The binder covers a largely hydrophobic stretch of strands, loops and helix, edged with arginines, on an Actinomycetota protein annotated as Coenzyme Q-binding protein COQ10 START domain-containing protein.

Target sequence: MPDSAVESEIIAATPEHCFAVAADVEHYPEWAHDVKEVTIRERDAQSRPVLVDYRVAALGRSTSYSLKYDYSKAPQSISWHLAEGDIERAIDGEYRFESSGDATKVTYLLSIELVVPIPGFIKRRAEGRILHTLKELKVRCES

The starting design, a 74-residue minibinder with three helices: SPRLLVYEILILVVALVYGAFAPPFGGGGFDDEFERSLRRLLDRAHRMSYEEFLRRLERIVDDIERRQAERARR

Co-folded model of the target and the binder:
């Protein structure tokens, strides 16, 4: 079973704005620090990114993977899954956007399987890192 | 070697999780000691058992979490 994590954050913006920021993958390198390159390979009829290549890097090493995006539940949700990856066997992710008064409750679900087993001490800390990703999104949405 | 590849993947995963280049909001910048520790571990990895590698990697992870928690409290 792939390991997964779920975190939520209240963001002081409309659900529509949070959706727009989350879907604006071309600008992720401006605020998602590990993301080095983003290339949109395919778009749907509404010009939304559907097949997207990512390169993430640290310590002079990088990994590249492609995600396929699913907008069937837009604007309440954006989800994605791995199309191809260097060291990734599976990636499944989702942002959910729920109205909460004048704000939005954003939920981030992420499940990753790599070609090597991930030790438990890394898994626990990676789960906490999802909260950091949500906080980056929050800053971007509220600026 | 297959073992060294595993070590390299795990080091990359740790670096990405803690963002040697991407701390949380307002945390600013790069943690030089964290990066140096990971580089030293990678340089020595070929001489280590998997058990010893994991033990050292966990210590590096514990240390960066402690430093990040201290920064967040300031």
């Amino acid at each position: 079973m792939p390991d997964s994590a779920v975190e939520s954050e209240i963001i002081a913006a409309t659900p529509e704005h949070c959706f727009a920021v989350a879907a604006d993958v071309e600008h992720y390198p401006e605020w998602a620090h590990d993301v080095k390159e983003v290339t949109i390979r395919e778009r749907d009829a509404q010009s939304r990114p559907v097949l997207v290549d990512y390169r993430v890097a640290a310590l002079g090493r990088s990994t590249s993977y492609s995600l396929k995006y699913d907008y069937s539940k837009a604007p309440q949700s954006i989800s994605w899954h791995l199309a191809e990856g260097d060291i990734e066997r599976a990636i499944d992710g989702e942002y959910r956007f729920e109205s909460s008064g004048d704000a939005t409750k954003v939920t981030y679900l992420l499940s990753i399987e790599l070609v090597v087993p991930i030790p438990g001490f890394i898994k626990r800390r990676a789960e906490g890192r999802i909260l950091h990703t949500l906080k980056e999104l929050k800053v971007r949405c509220e600026s | 070697s297959p073992r060294l590849l595993v070590y390299e993947i795990l080091i990359l995963v740790v670096a990405l999780v803690y963002g040697a280049f991407a701390p949380p909001f307002g945390g600013g910048g790069f943690d030089d000691e964290f990066e140096r520790s990971l580089r030293r571990l990678l340089d020595r990895a070929h001489r280590m058992s998997y058990e010893e590698f994991l033990r050292r990697l966990e210590r590096i992870v514990d240390d960066i979490e402690r430093r990040q928690a201290e920064r967040a409290r300031r």

Every structure and binding effect described here is computed, not measured. Each step mutates the running best, initially the starting design, and mutations carry forward only where stated. Residues belong to the binder unless marked as the target's.

## Step 1

Problem: L16 in helix 1 rests on target V56, A57 and A58, and E58 in helix 3 on target F121. What do L16V and E58D do?

Solution: The variant is predicted to bind far worse, and cannot be placed reliably on the target. The shorter side chains may fail to reach their partners, though neither can be blamed separately.

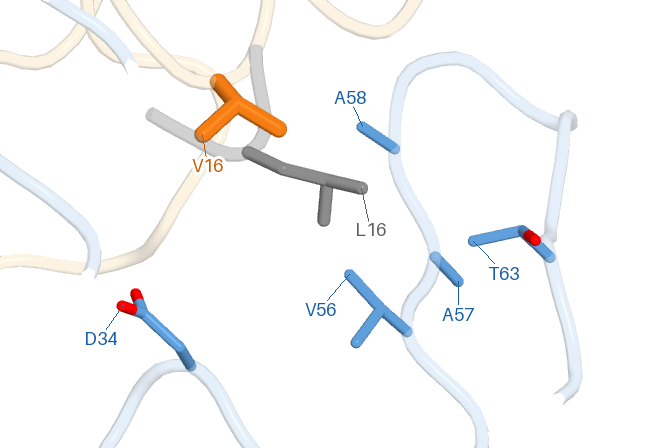
L16V beside target V56, A57 and A58, with the old side chain gray, the new one orange and target residues blue. Throughout, dashed lines are the polar contacts of just the one model drawn; some don't hold up in repeat predictions, and the text doesn't count them.

## Step 2

Problem: Loop residue P24 grazes target H132, while L54 in helix 3 lies against target P119 and F121. How do P24D and L54I fare?

Solution: The pair is predicted to be tolerated, without gain. D24 has no stable partner, and I54 keeps only target F121. Some contacts elsewhere disappear, apparently at little cost.

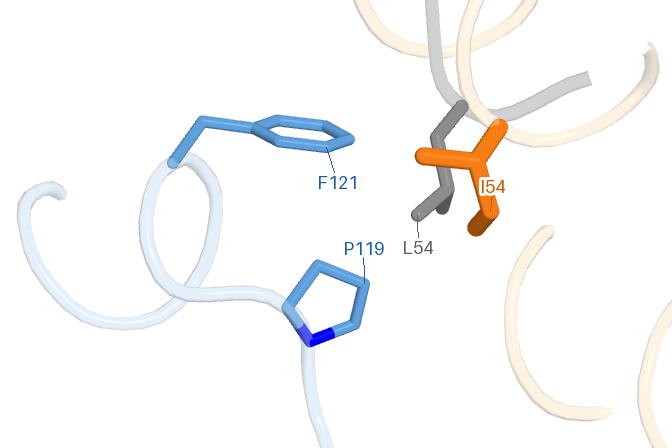
L54I beside target P119 and F121.

## Step 3

Problem: E65 in helix 3 leans on target R125 and forms a salt bridge with it. What follows from E65D?

Solution: The modelled interaction gets stronger, and E65D joins the running best. D65 keeps the bridge, and F30 now meets target A58. Aspartate, shorter by a methylene, may hold the charge pair with less flexibility to lose.

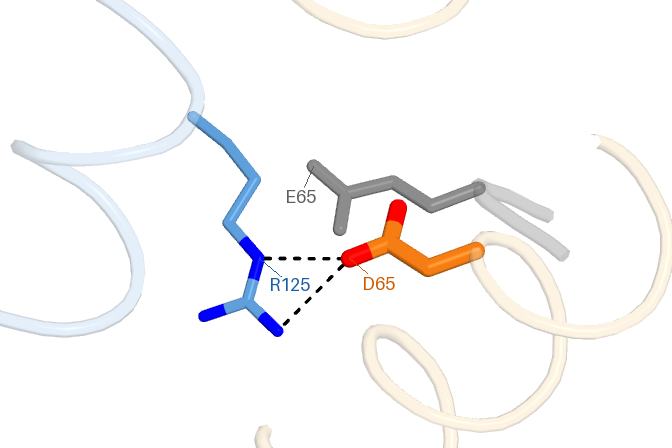
E65D beside target R125.

## Step 4

Problem: L12 in helix 1 contacts target R61 and T63, and R39 in helix 2 touches target L59. What happens with L12W and R39F?

Solution: Together they are predicted to impair binding. Both retain their partners and W12 adds target I87, but the binder shifts and L16 loses target A57. Tryptophan may be too bulky against this strand, although R39F could contribute.

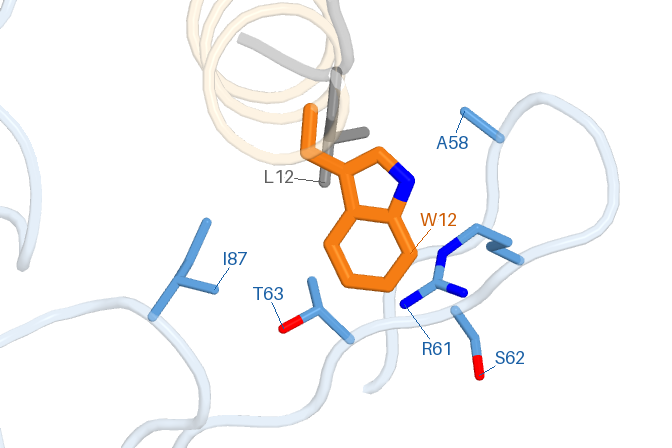
L12W among target R61, T63 and I87.

## Step 5

Problem: L42 in helix 2 brushes target R61, and Q68 in helix 3 has no lasting target contact. What do L42I and Q68M bring?

Solution: This design is predicted to bind better and becomes the running best. Neither new residue gains a contact, but E8 forms a salt bridge with target R61, I11 meets that arginine, and L16 reaches target D34, while F30 loses contacts. The benefit seems indirect and cannot be assigned to either mutation.

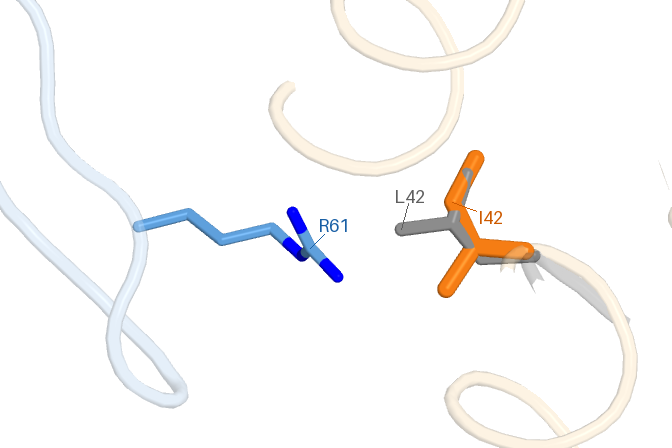
L42I near target R61.

## Step 6

Problem: F21, at the end of helix 1, only skims target H132. How does F21G affect binding?

Solution: The modelled interaction gets weaker. G21 grazes target H33, G19 loses its backbone hydrogen bond to that histidine, and A20 leaves target H132. Flexible glycine probably loosens the helix end that positions these neighbours.

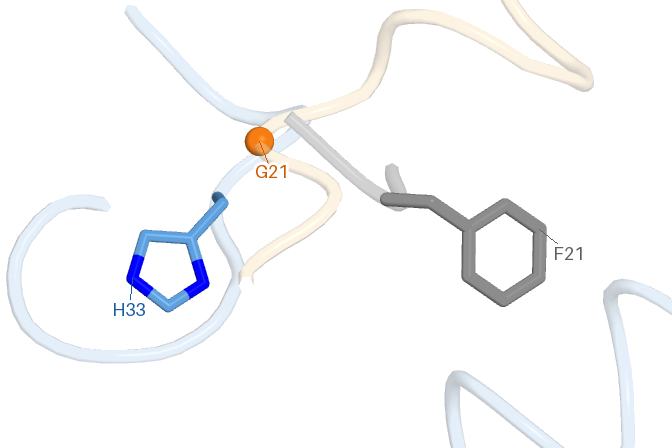
F21G near target H33, with the old binder laid onto the new pose.

## Step 7

Problem: L12 lies along target R61, S62 and T63, and D65 pairs with target R125. What results from L12F and D65E?

Solution: The combination is predicted to be severely damaging. F12 adds target A58 and I87, but I11 loses target R61, and E65 touches target R125 without a salt bridge. Crowding by the ring and the lost charge pair may both matter.

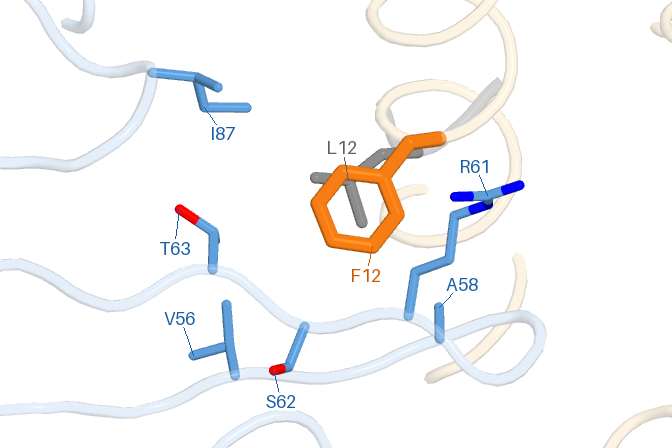
L12F among target A58, R61, T63 and I87.

## Step 8

Problem: L54 currently sits against target P119. What does L54M do?

Solution: It is predicted to impair binding, even though M54 reaches both target P119 and F121. The contacts do not explain this. Since isoleucine appears tolerated in step 2, a compact, branched side chain may suit the site better than flexible methionine.

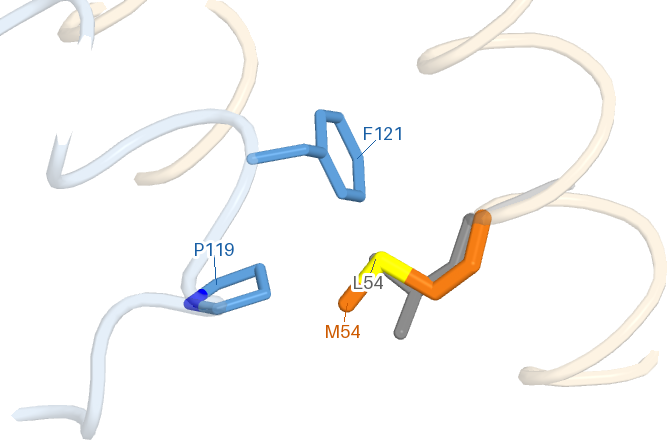
L54M beside target P119 and F121.

## Step 9

Problem: E8 in helix 1 makes a salt bridge with target R61, and E58 leans on target F121. How do E8Q and E58D fare?

Solution: The modelled interaction gets much weaker. Neutral Q8 loses the bridge, while D58 still touches target F121. The G19 hydrogen bond and the contact between F34 and target L59 also vanish. Lost charge is a plausible cause, but E58D also features in the large drop of step 1.

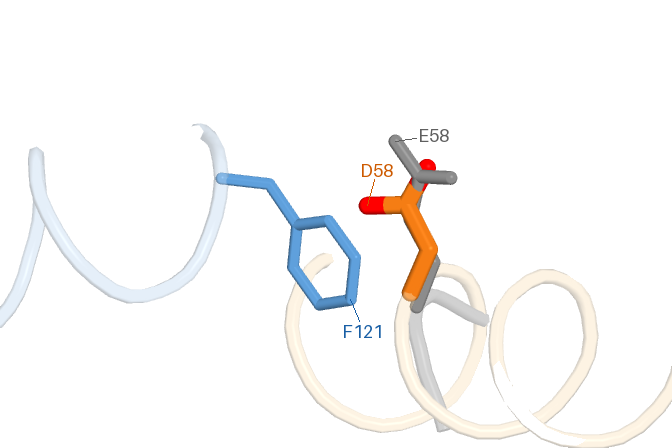
E58D beside target F121.

## Step 10

Problem: A22, in the loop after helix 1, lightly touches target H33. What comes of A22L?

Solution: Predicted binding is essentially unchanged, and the running best stands. L22 still only brushes target H33, so its extra bulk probably stays exposed. Elsewhere, F21 meets target R129, while R39 nears the like charge of target R61.

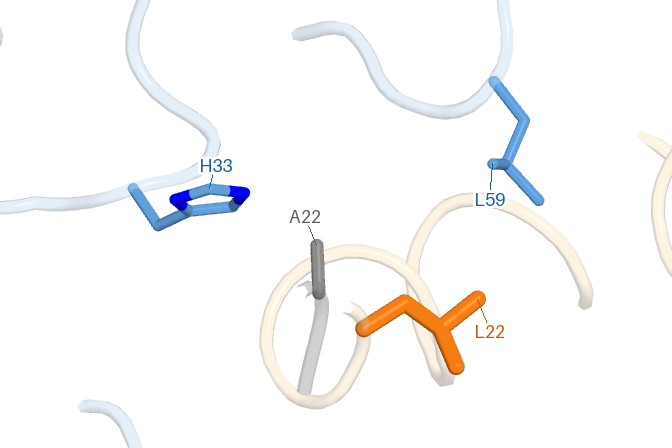
A22L near target H33 and L59.

## Step 11

Problem: L16 nestles against target D34, V56 and A57, and E58 against target F121. What do L16A and E58I do?

Solution: They are predicted to impair binding greatly, leaving no dependable bound arrangement. As in step 1, shrinking L16 may remove a central hydrophobic anchor, but position 58 changes both times too.

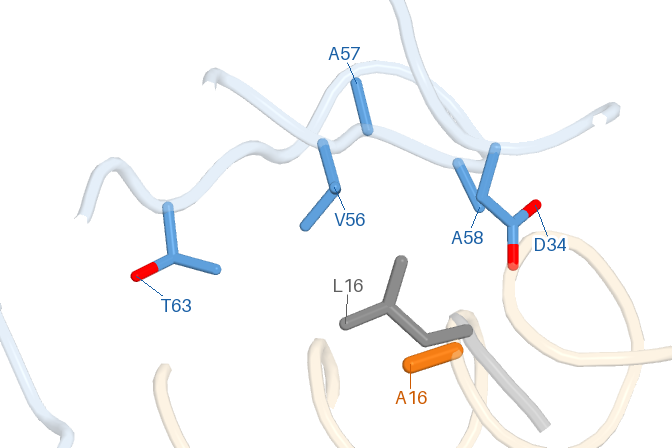
L16A near target D34, V56 and A57, with the variant laid onto the earlier design's pose.

## Step 12

Problem: E8 and D65 form salt bridges with target R61 and R125, respectively. What follows from E8I and D65E?

Solution: The design is predicted to bind far worse. Each new residue touches its arginine without a bridge, the binder shifts, and A15 leaves target A58 and L59. The charge pairs may help hold the helices in register.

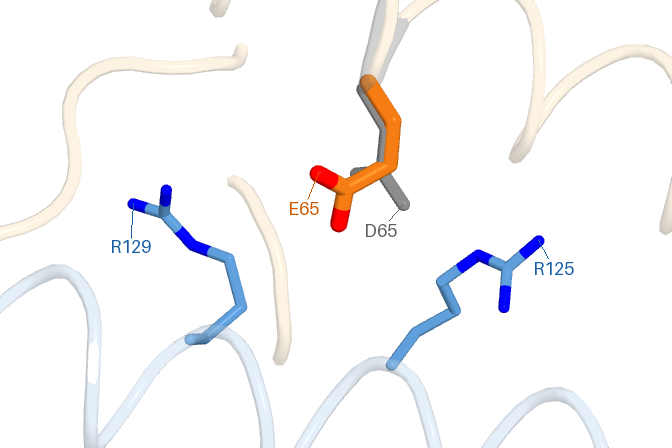
D65E near target R125 and R129, with the old binder laid onto the new pose.

## Step 13

Problem: I42 just reaches target R61, and V61 in helix 3 contacts target R125. What happens with I42E and V61M?

Solution: The pair is predicted to be advantageous, and both enter the running best. E42 forms a salt bridge with target R61 as E8 gives up its own. M61 spreads across target F121, I122 and R125, while L57 eases away from target F121. The new charge pair, fuller hydrophobic coverage or both could be responsible.

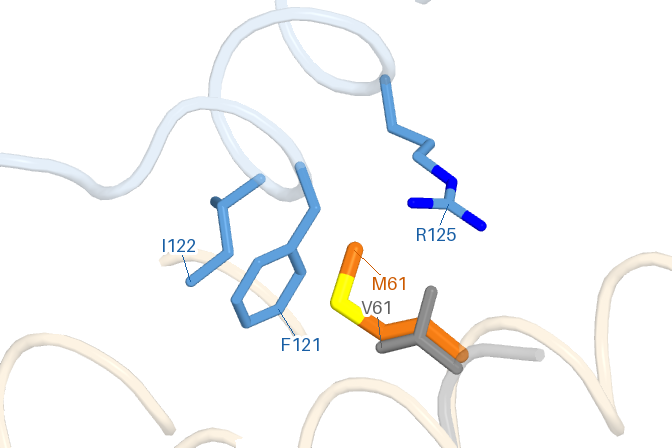
V61M beside target F121, I122 and R125.

## Step 14

Problem: L57 in helix 3 skims target F121 and I122, and E58 rests on target F121. How do L57V and E58I fare?

Solution: The modelled interaction gets weaker. Both new residues contact target F121, but L10 loses target I122. Valine and isoleucine branch close to the backbone, which may fit this helix poorly.

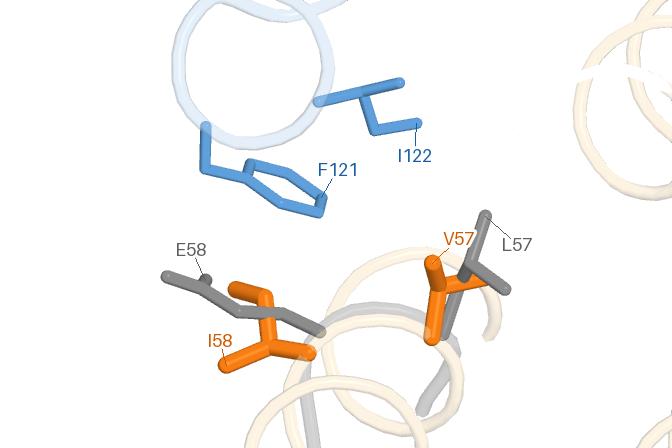
L57V and E58I beside target F121 and I122.

## Step 15

Problem: L12 touches target R61, S62, T63 and I87, while A22 now has no regular partner. What do L12F and A22L bring?

Solution: The variant is predicted to bind worse. F12 keeps the same partners, L22 finds none, and L10 loses target I122. Because A22L alone is tolerated in step 10, the aromatic ring is the likelier cause, perhaps by nudging helix 1.

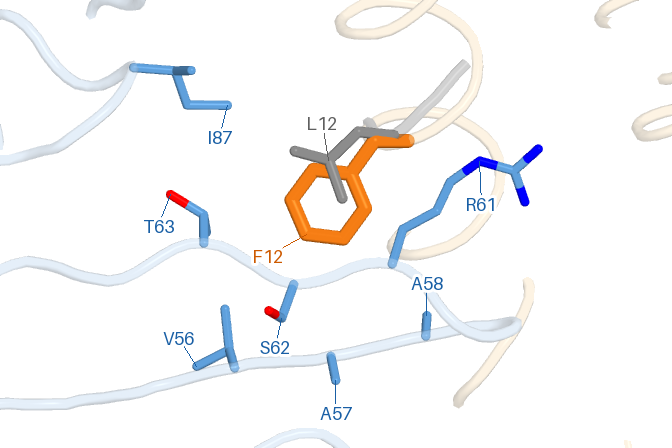
L12F among target R61, S62, T63 and I87.

## Step 16

Problem: Loop residue G28 makes no persistent contact with the target. What does G28S do?

Solution: It is predicted to be tolerated, with no advantage, and is not kept. S28 likewise stays clear of the target, so its small polar side chain probably faces solvent.

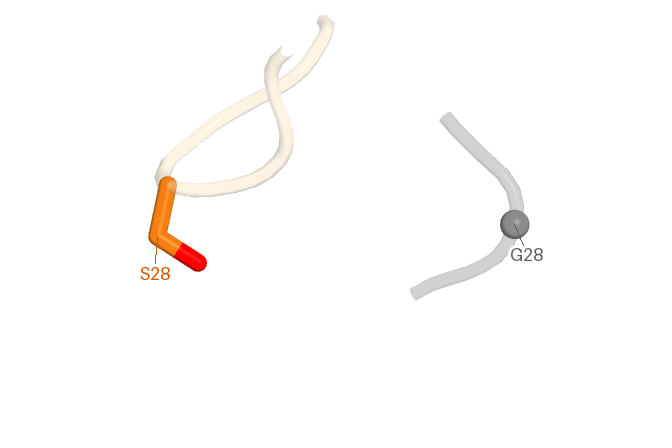
G28S, with the old binder laid onto the new pose and no target residue near enough to draw.

## Step 17

Problem: I9 in helix 1 fits against target I87 and V116. What is the effect of I9L?

Solution: This mutation is predicted to be damaging. L9 retains both partners, but V6 loses target V116. As the two side chains are isomers, shape probably matters here in addition to hydrophobicity.

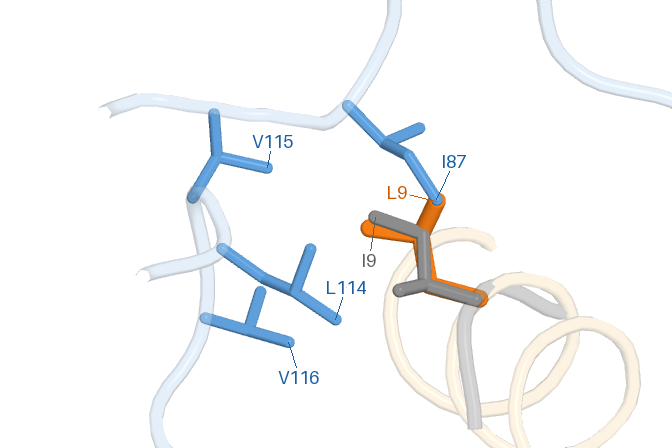
I9L beside target I87 and V116.

## Step 18

Problem: L12 covers target R61, S62, T63 and I87, and A20 in helix 1 meets target R129. What results from L12F and A20G?

Solution: The modelled interaction gets weaker. F12 holds the same partners, G20 only grazes the target, I11 loses target R61, and F21 loses target H132. Both ring bulk and glycine flexibility could unsettle helix 1.

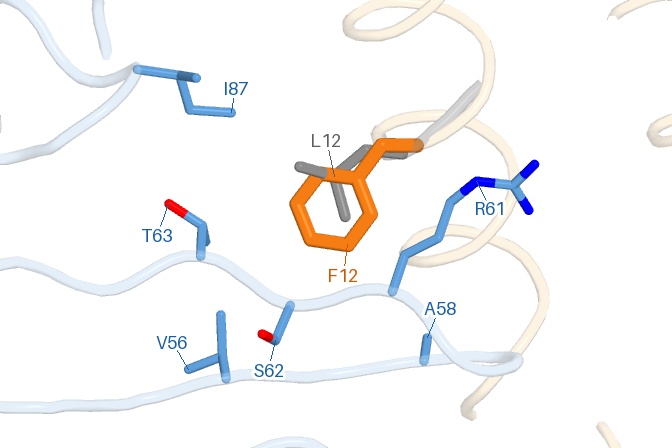
L12F beside target R61, S62, T63 and I87.

## Step 19

Problem: A20 rests against target R129, and D65 forms a salt bridge with target R125. How do A20N and D65E fare?

Solution: Predicted binding stays about level, so the running best is retained. N20 contacts target H33 and A58, and hydrogen-bonds to target D34 and the backbone of target A57. E65 keeps the bridge. Given step 3, the new bonds may offset a cost of glutamate, though A20N is never tried alone.

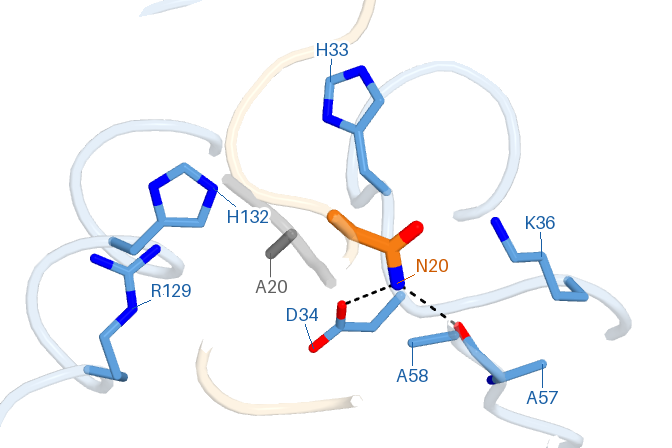
A20N among target H33, D34, A57, A58 and R129.

## The resulting design

The overall best comes from step 13. It carries L42E, V61M, E65D and Q68M, and is predicted to bind far better than the start, with a confidently modelled interface.

Final sequence: SPRLLVYEILILVVALVYGAFAPPFGGGGFDDEFERSLRRLEDRAHRMSYEEFLRRLERIMDDIDRRMAERARR

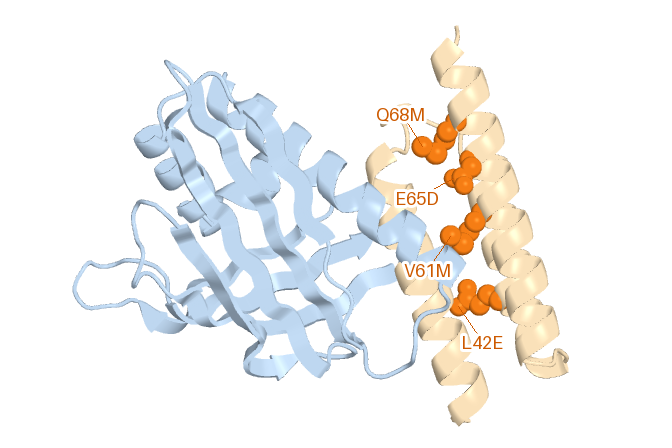
The whole final complex, with the target pale blue, the binder pale orange and side chains that differ from the start as orange spheres.

The predictions favor a closely fitted, hydrophobic helix 1: I9 against target I87 and V116, L12 along target R61 to T63, and L16 on target V56 and A57. On helix 3 they favor branched L54 by target P119, with the long side chains of E58 and M61 over target F121. They also favor acidic partners for the flanking arginines, E42 for target R61, and D62 and D65 for target R125, with aspartate preferred at position 65.

The predictions disfavor glycine at position 21, leucine at 9 and methionine at 54. On the less certain evidence of paired mutations, they also argue against aromatic residues at 12, smaller residues at 16, replacing E58, and leaving target R61 or R125 without its salt bridges. Binder loop positions 22, 24 and 28 appear to accept the changes tried, with no predicted benefit.